# Editing a nanobody against a lipoate--protein ligase

The target is a lipoate--protein ligase from Nitrososphaerota, or possibly one domain of it.

Target sequence: MRRFLGGLALSAGTRKCIVYRSERGKTIRLCITVSDGKIAYATFTGDFFGEPAEEFQRLGELLVGLRVDDVDEMMRRIDSFFEKSVTWLAGASPEDFKQALRKILENL

Starting nanobody, numbered sequentially along the chain: QVQLQESGGGLVQSGGSLRLSCAASRNISSFYSMGWYRQAPGNQRELVASITSSGRTIYVDSVKGRFTISRDIAENTVYLQMNSLNPEDTAVYYCKGLEFRLYDLDKYWGKGTQVTVSS

Predicted starting complex, target first:
Amino acid sequence: MRRFLGGLALSAGTRKCIVYRSERGKTIRLCITVSDGKIAYATFTGDFFGEPAEEFQRLGELLVGLRVDDVDEMMRRIDSFFEKSVTWLAGASPEDFKQALRKILENL
Amino acid sequence: QVQLQESGGGLVQSGGSLRLSCAASRNISSFYSMGWYRQAPGNQRELVASITSSGRTIYVDSVKGRFTISRDIAENTVYLQMNSLNPEDTAVYYCKGLEFRLYDLDKYWGKGTQVTVSS
Repeated sequence: MRRFLGGLALSAGTRKCIVYRSERGKTIRLCITVSDGKIAYATFTGDFFGEPAEEFQRLGELLVGLRVDDVDEMMRRIDSFFEKSVTWLAGASPEDFKQALRKILENL
Repeated sequence: QVQLQESGGGLVQSGGSLRLSCAASRNISSFYSMGWYRQAPGNQRELVASITSSGRTIYVDSVKGRFTISRDIAENTVYLQMNSLNPEDTAVYYCKGLEFRLYDLDKYWGKGTQVTVSS
């Protein structure tokens, strides 16, 4: 079933964003769009410093296609990203990204 | 500043089992993850299995169902139980520790242990 969000009618699903403050004082903004119980779109942005920057820009793509109740697989994909792809991270920890994800999922 | 010491490698026949151990010189609960990588001659070092501080595990597809990673926090040791071994598992196996510090990250490697699977 398609959901309509406030304002104009939307056909892509329910969009939600949160702003999460890391333990180290930086901000992670997480936005997701959910359609038919699956993540259709997701982005992580913020003022943390991560390398390679292009991989961090695409971090949300790892979640696309997963059901919103498959939290263990989402966390596994994020853990694999930090294991394999990250060469530097400052201002946030991997746990901050995972907590931001848990928080937004709990508020769907 | 962290030393990782692997043990448990050796020669085994196809279908056999081995258990690798990696002892760390300090508390492993402070690492984001610990895990095992392997490198066969002529190949790049590749992930085999990893376990995070929360206990979540990651396996490469070729070892799923055959290998099990586990840890003993009290002993500062990570294990890799390797069952149903085949010759393609022949490699030097390296223990890795991954730590995210306040402004950087550190990767710690053991010296490696040879696993040889004969047909």

Every structure and outcome here is a computed prediction, and none has been confirmed by experiment.

1. The first step edits the binder with Y32->M in CDR1 and S54->L and R56->K in CDR2. Y32 hydrogen-bonds to the target's D79 and rests against its F82 and P94, S54 grazes target K98, and R56 forms salt bridges with target D72 and D79. In the model, do these edits tighten or loosen the complex? They loosen it greatly, leaving no reliable pose. Losing a ring and altering the salt bridges could both matter, but this step cannot separate them.

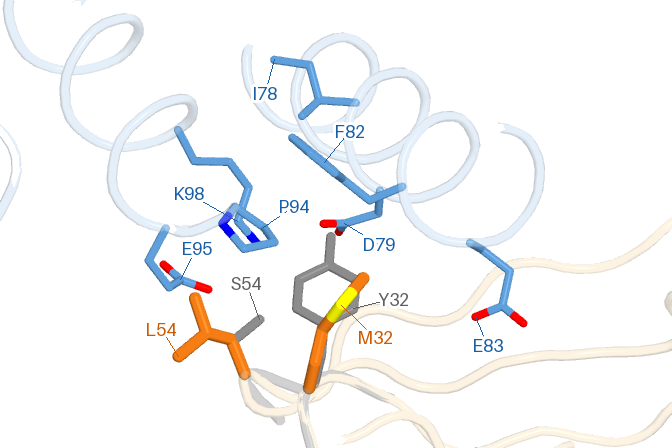
Y32->M and S54->L near target D79, F82, P94 and K98, overlaid on the earlier pose, with old side chains gray, new ones orange and target residues blue. Here and below, any dashes link polar atoms that lie close in one sampled model; the discussion ignores those that don't recur across predictions.

2. Next, R56->Y joins two CDR3 edits, F100->I and L102->Y. Besides its salt bridges, R56 lies along target M75 and R76. F100 sits against target F82, L89 and P94, and L102 meets target R24 through a backbone hydrogen bond and close contact. How would these edits change predicted engagement? They weaken it sharply, and the binder finds no dependable position. The lost charge and the smaller side chain on a hydrophobic patch are both plausible causes.

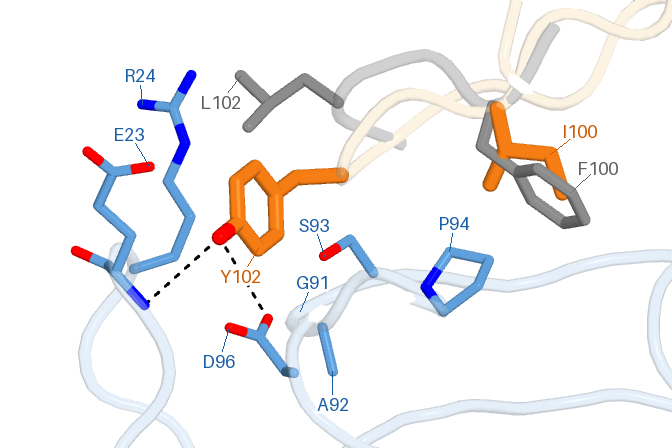
L102->Y and F100->I with target R24, G91 and P94.

3. The binder's Y103, in CDR3, makes a backbone hydrogen bond to W88 in a target strand. Does Y103->G cost us any predicted binding? Yes, a great deal, and no trustworthy pose remains. Glycine can make the same backbone bond, so that contact does not explain the loss. Perhaps the tyrosine side chain helps hold the loop in shape.

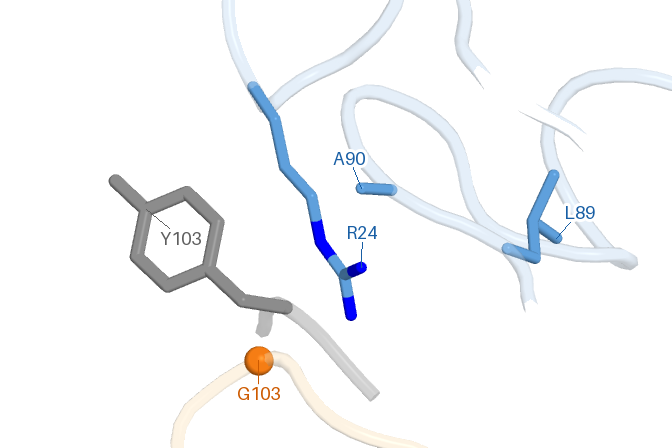
Y103->G beside target R24, L89 and A90, overlaid on the earlier pose.

4. This step tries S54->L alone, where the binder's serine only brushes target K98. Does it tighten or loosen the modelled complex? It loosens it severely, and the pose becomes uncertain. So light a contact explains little, though a purely hydrophobic side chain may suit the charged surroundings poorly. This edit could have been enough to account for step 1.

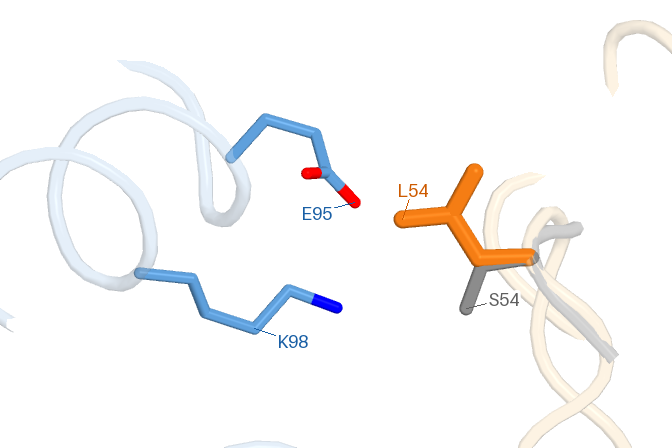
S54->L near target E95 and K98, overlaid on the earlier pose.

5. Now Y32->G and R56->W come with L105->K in CDR3. Y32 and R56 both bond to target D79, while L105 nestles against target V86 and T87. What happens to predicted engagement? It falls steeply, with no credible placement of the binder. The edits remove a ring, remove a salt-bridging charge and put a charge beside a valine, and any of these could be responsible.

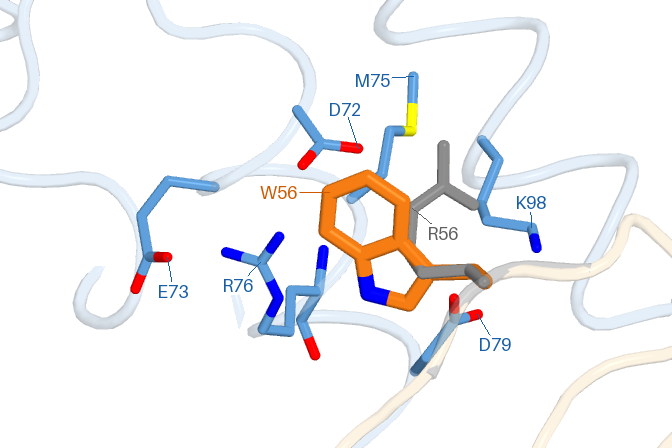
R56->W among target D72, M75, R76 and D79, overlaid on the earlier pose.

6. The next edits are Y32->L, F100->G and, in CDR3, D104->Q. The rings of Y32 and F100 both contact target F82 and P94, whereas D104 only skims target W88 and L89. Is there a cost in predicted binding? Yes, a heavy one, and no clear pose emerges. Stripping both rings from one hydrophobic patch is a likely reason, though the edit at 104 may contribute.

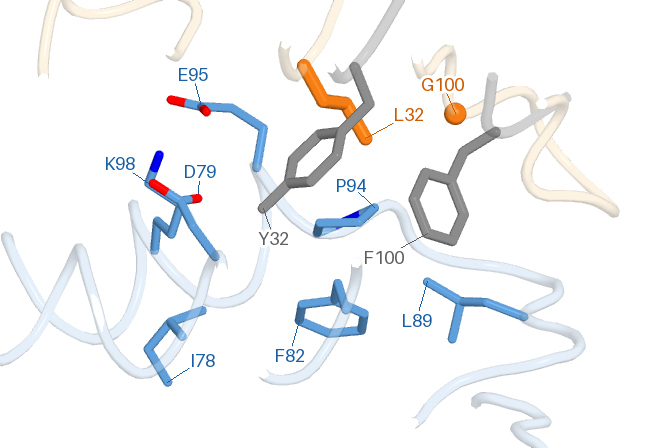
Y32->L and F100->G with target D79, F82, L89 and P94.

7. We return to the binder's Y103 and its backbone bond to target W88. In the model, does Y103->S tighten or loosen the complex? It loosens it greatly, again without a dependable pose. Serine is less flexible than glycine and keeps a hydroxyl, yet that is not enough. The contacts give no reason, but both results suggest that the larger tyrosine supports the loop.

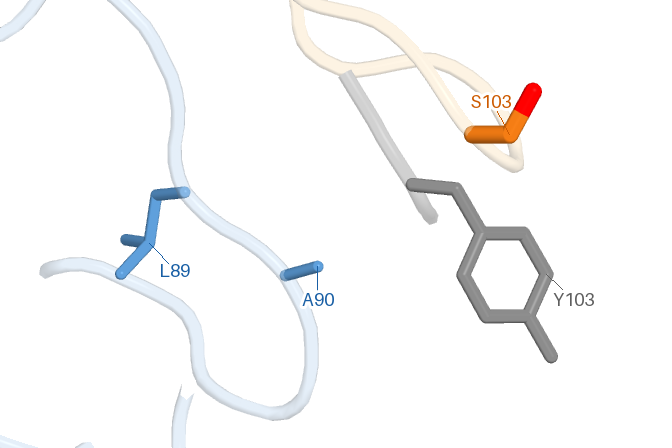
Y103->S beside target L89 and A90, overlaid on the earlier pose.

8. Here R56->K is made alone, keeping a positive charge where the binder's arginine bridges target D72 and D79. How does predicted engagement respond? It weakens drastically, and the binder's position is unresolved. Charge alone seems insufficient. Arginine's longer side chain ends in a broad, flat group with several hydrogen-bond donors, which may reach these helix residues in a way lysine cannot.

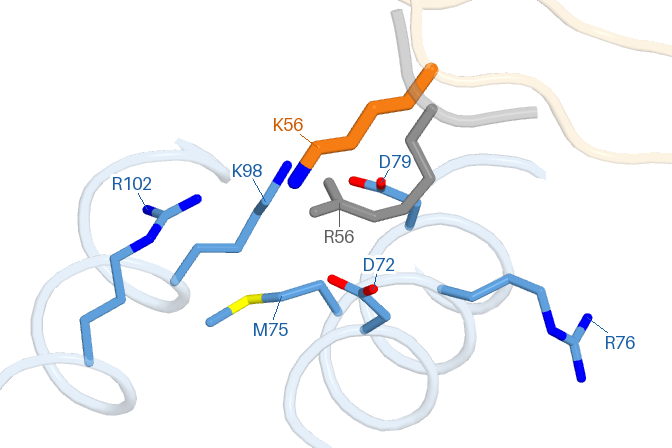
R56->K with target D72, M75, R76 and D79.

9. The binder's D104 makes only glancing contact with target W88 and L89. Does D104->S cost us anything in predicted binding? Yes, the loss is large, and the pose cannot be trusted. The contacts do not account for this. Aspartate may help organize CDR3, so a residue that hardly meets the target is not necessarily free to change.

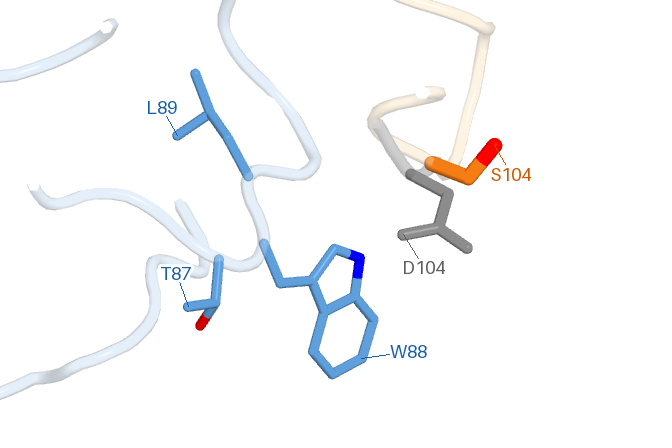
D104->S near target T87, W88 and L89, overlaid on the earlier pose.

10. This step combines Y32->F, S54->Y and F100->Y. Y32 bonds to target D79 and shares the F82 and P94 patch with F100, while S54 grazes target K98. Do the edits tighten or loosen the modelled complex? They tighten it, and all three enter the running best. F32 gives up the hydrogen bond but lies against target D79, F82, E83 and P94. Y100 keeps its hydrophobic contacts, adds target V86 and hydrogen-bonds to the backbone of F82. Y54 only brushes target E95 and K98. Keeping both rings while gaining a bond may explain the improvement, but no edit is isolated.

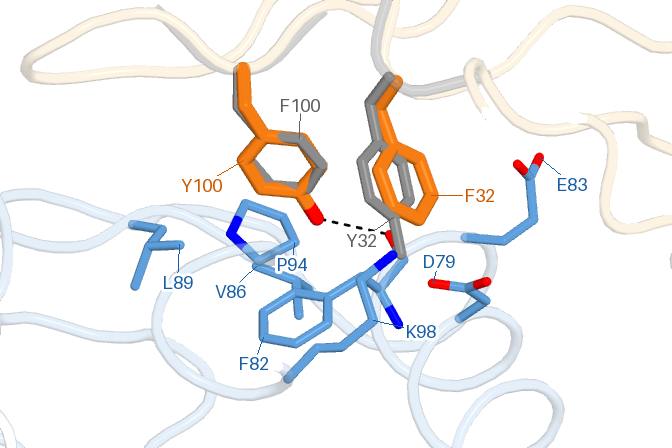
F100->Y and Y32->F with target D79, F82, E83, V86, L89 and P94.

11. On the new running best come Y54->F, R56->K and D104->E. Y54 lightly contacts target E95 and K98, R56 now has its salt bridge with target D79, and D104 leans on target W88. How would these conservative edits change predicted engagement? They weaken it sharply, leaving no convincing pose. R56->K was damaging alone in step 8 and may be so again, which leaves the other two edits hard to judge.

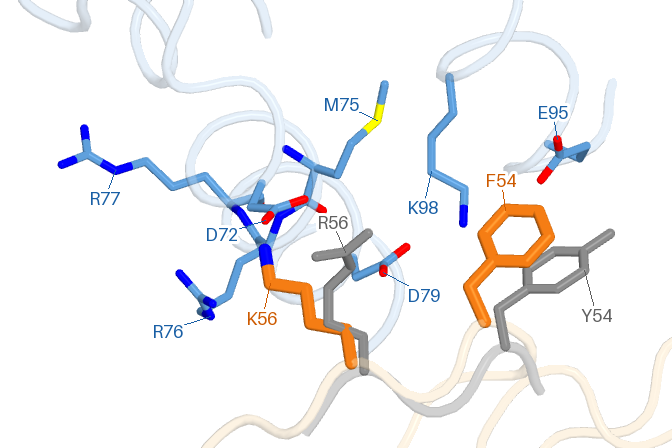
R56->K and Y54->F near target D72, R76, D79, E95 and K98, overlaid on the earlier pose.

12. The binder's Y54 lies just within reach of target E95 and K98. Does Y54->D cost us any predicted binding? No, it gains binding, and D54 joins the running best. The aspartate forms a salt bridge with target K98, which probably outweighs its nearness to the like-charged target D79. Meanwhile, binder R56 loses its packing on D79 and comes near target R102. Together with the leucine result, this suggests that position 54 benefits from a polar group, especially one that complements the lysine.

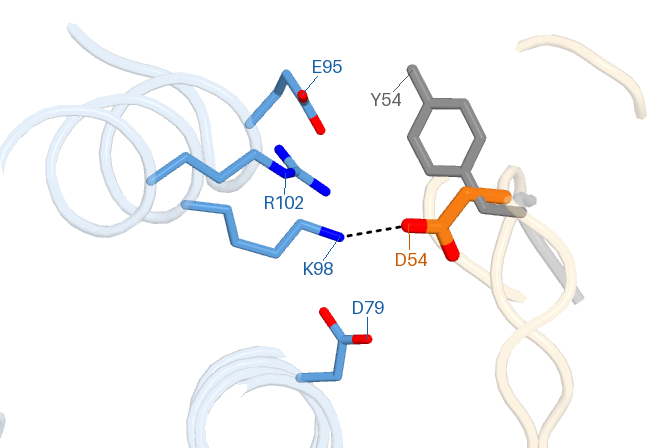
Y54->D with target D79, E95, K98 and R102.

13. Next are F32->Y, R56->E and, in CDR3, L98->S. F32 covers target D79, F82, E83 and P94, R56 now pairs with target D72, and the binder's L98 rests on target E83. In the model, is the complex tighter or looser? It is far looser, and the binder adopts a different pose. Y32 meets target F49 and A53 and bonds to the backbone of G50, E56 pairs with target R24, and S98 grazes target E51. Reversing the charge beside D72 may disfavor the original pose, although the other edits could share the blame.

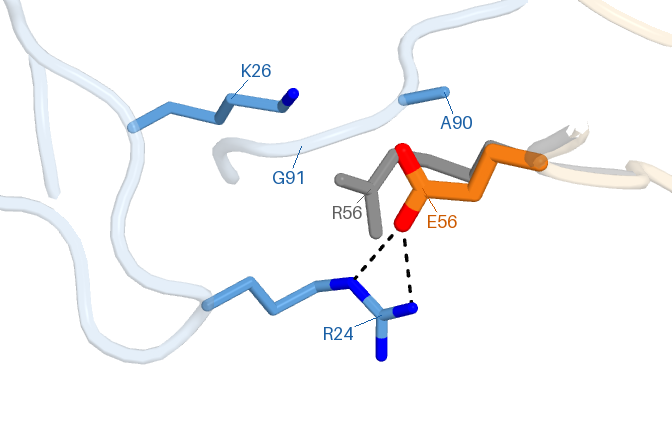
R56->E near target R24, K26, A90 and G91, with the old binder overlaid on the new pose.

14. Three CDR3 edits follow: Y100->L, Y103->M and D104->M. Y100 fills the patch formed by target F82, V86, L89 and P94, and hydrogen-bonds to target F82 and R24. Y103 holds target W88 through its backbone, and D104 sits lightly alongside. What do the edits do to predicted engagement? They weaken it severely, and no reliable pose is found. Leucine lacks the ring and hydroxyl of Y100, and the other two positions have already proved sensitive, so several causes are possible.

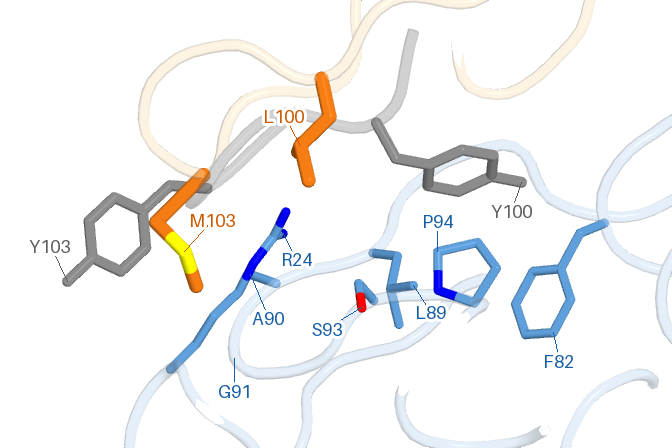
Y100->L and Y103->M with target R24, F82, L89 and P94, overlaid on the earlier pose.

15. Now F32->Y and Y100->F restore the starting rings, accompanied by R56->I. F32 and Y100 share target F82 and P94, and R56 pairs with target D72. Do these edits cost us predicted binding? Yes, binding is lost, though less heavily than in step 14, and the pose shifts. Y32 again meets target F49, G50 and A53, F100 contacts target A53, and I56 contacts target A90. Both rings suited the original pose in the starting design, so the missing arginine is a reasonable but unproven suspect.

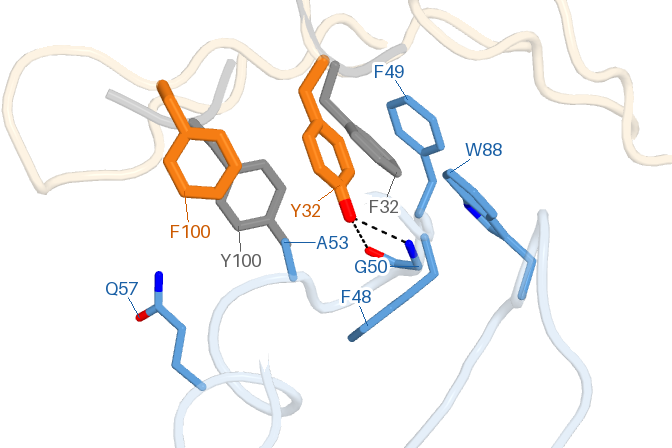
F32->Y and Y100->F near target F49, G50 and A53, with the old binder overlaid on the new pose.

16. The binder's F32 lies against target D79, F82, E83 and P94. Does F32->K tighten or loosen the modelled complex? It loosens it greatly, with no dependable pose. Although two acidic residues are close, a flexible, charged lysine probably cannot replace a flat ring against F82 and P94.

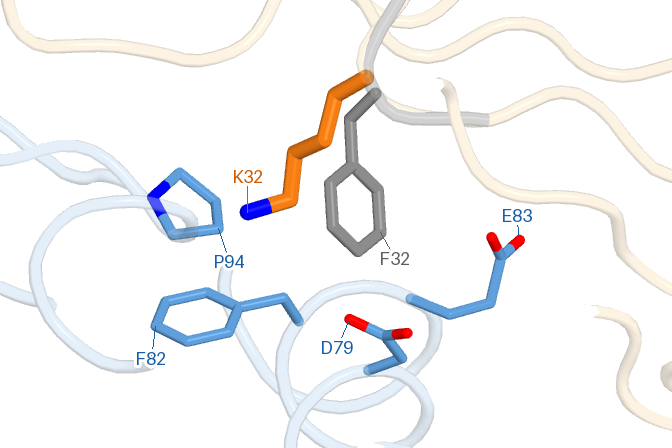
F32->K among target D79, F82, E83 and P94, overlaid on the earlier pose.

The overall best is the design from step 12, which differs from the start by Y32->F, S54->D and F100->Y. It is predicted to bind far better than the starting nanobody, with a confidently modelled interface.

Final sequence: QVQLQESGGGLVQSGGSLRLSCAASRNISSFFSMGWYRQAPGNQRELVASITSDGRTIYVDSVKGRFTISRDIAENTVYLQMNSLNPEDTAVYYCKGLEYRLYDLDKYWGKGTQVTVSS

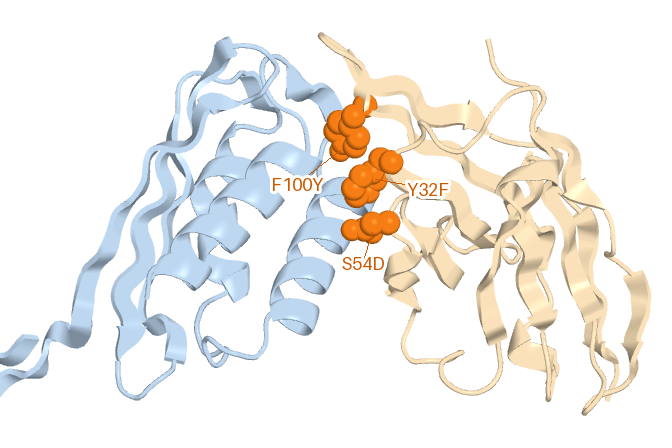
The whole final complex, with the target pale blue, the binder pale orange and the side chains that differ from the start as orange spheres.

For this target, the predictions favor aromatic rings at binder positions 32 and 100, covering the patch around target F82 and P94. The best design uses phenylalanine at 32 and tyrosine at 100, though these were introduced together. In CDR2, they favor aspartate at 54 to pair with target K98, and arginine at 56 beside target D72, M75 and R76.

The modelled interface also rests on positions never edited here: binder S33, Y37 and S50 hydrogen-bond to target E83, and binder K96 forms a salt bridge with it. CDR3 adds backbone bonds to target R24 and W88, and the predictions favor keeping its Y103 and D104. They argue against lysine at 32 or 56, leucine at 54, glycine or serine at 103, and serine at 104.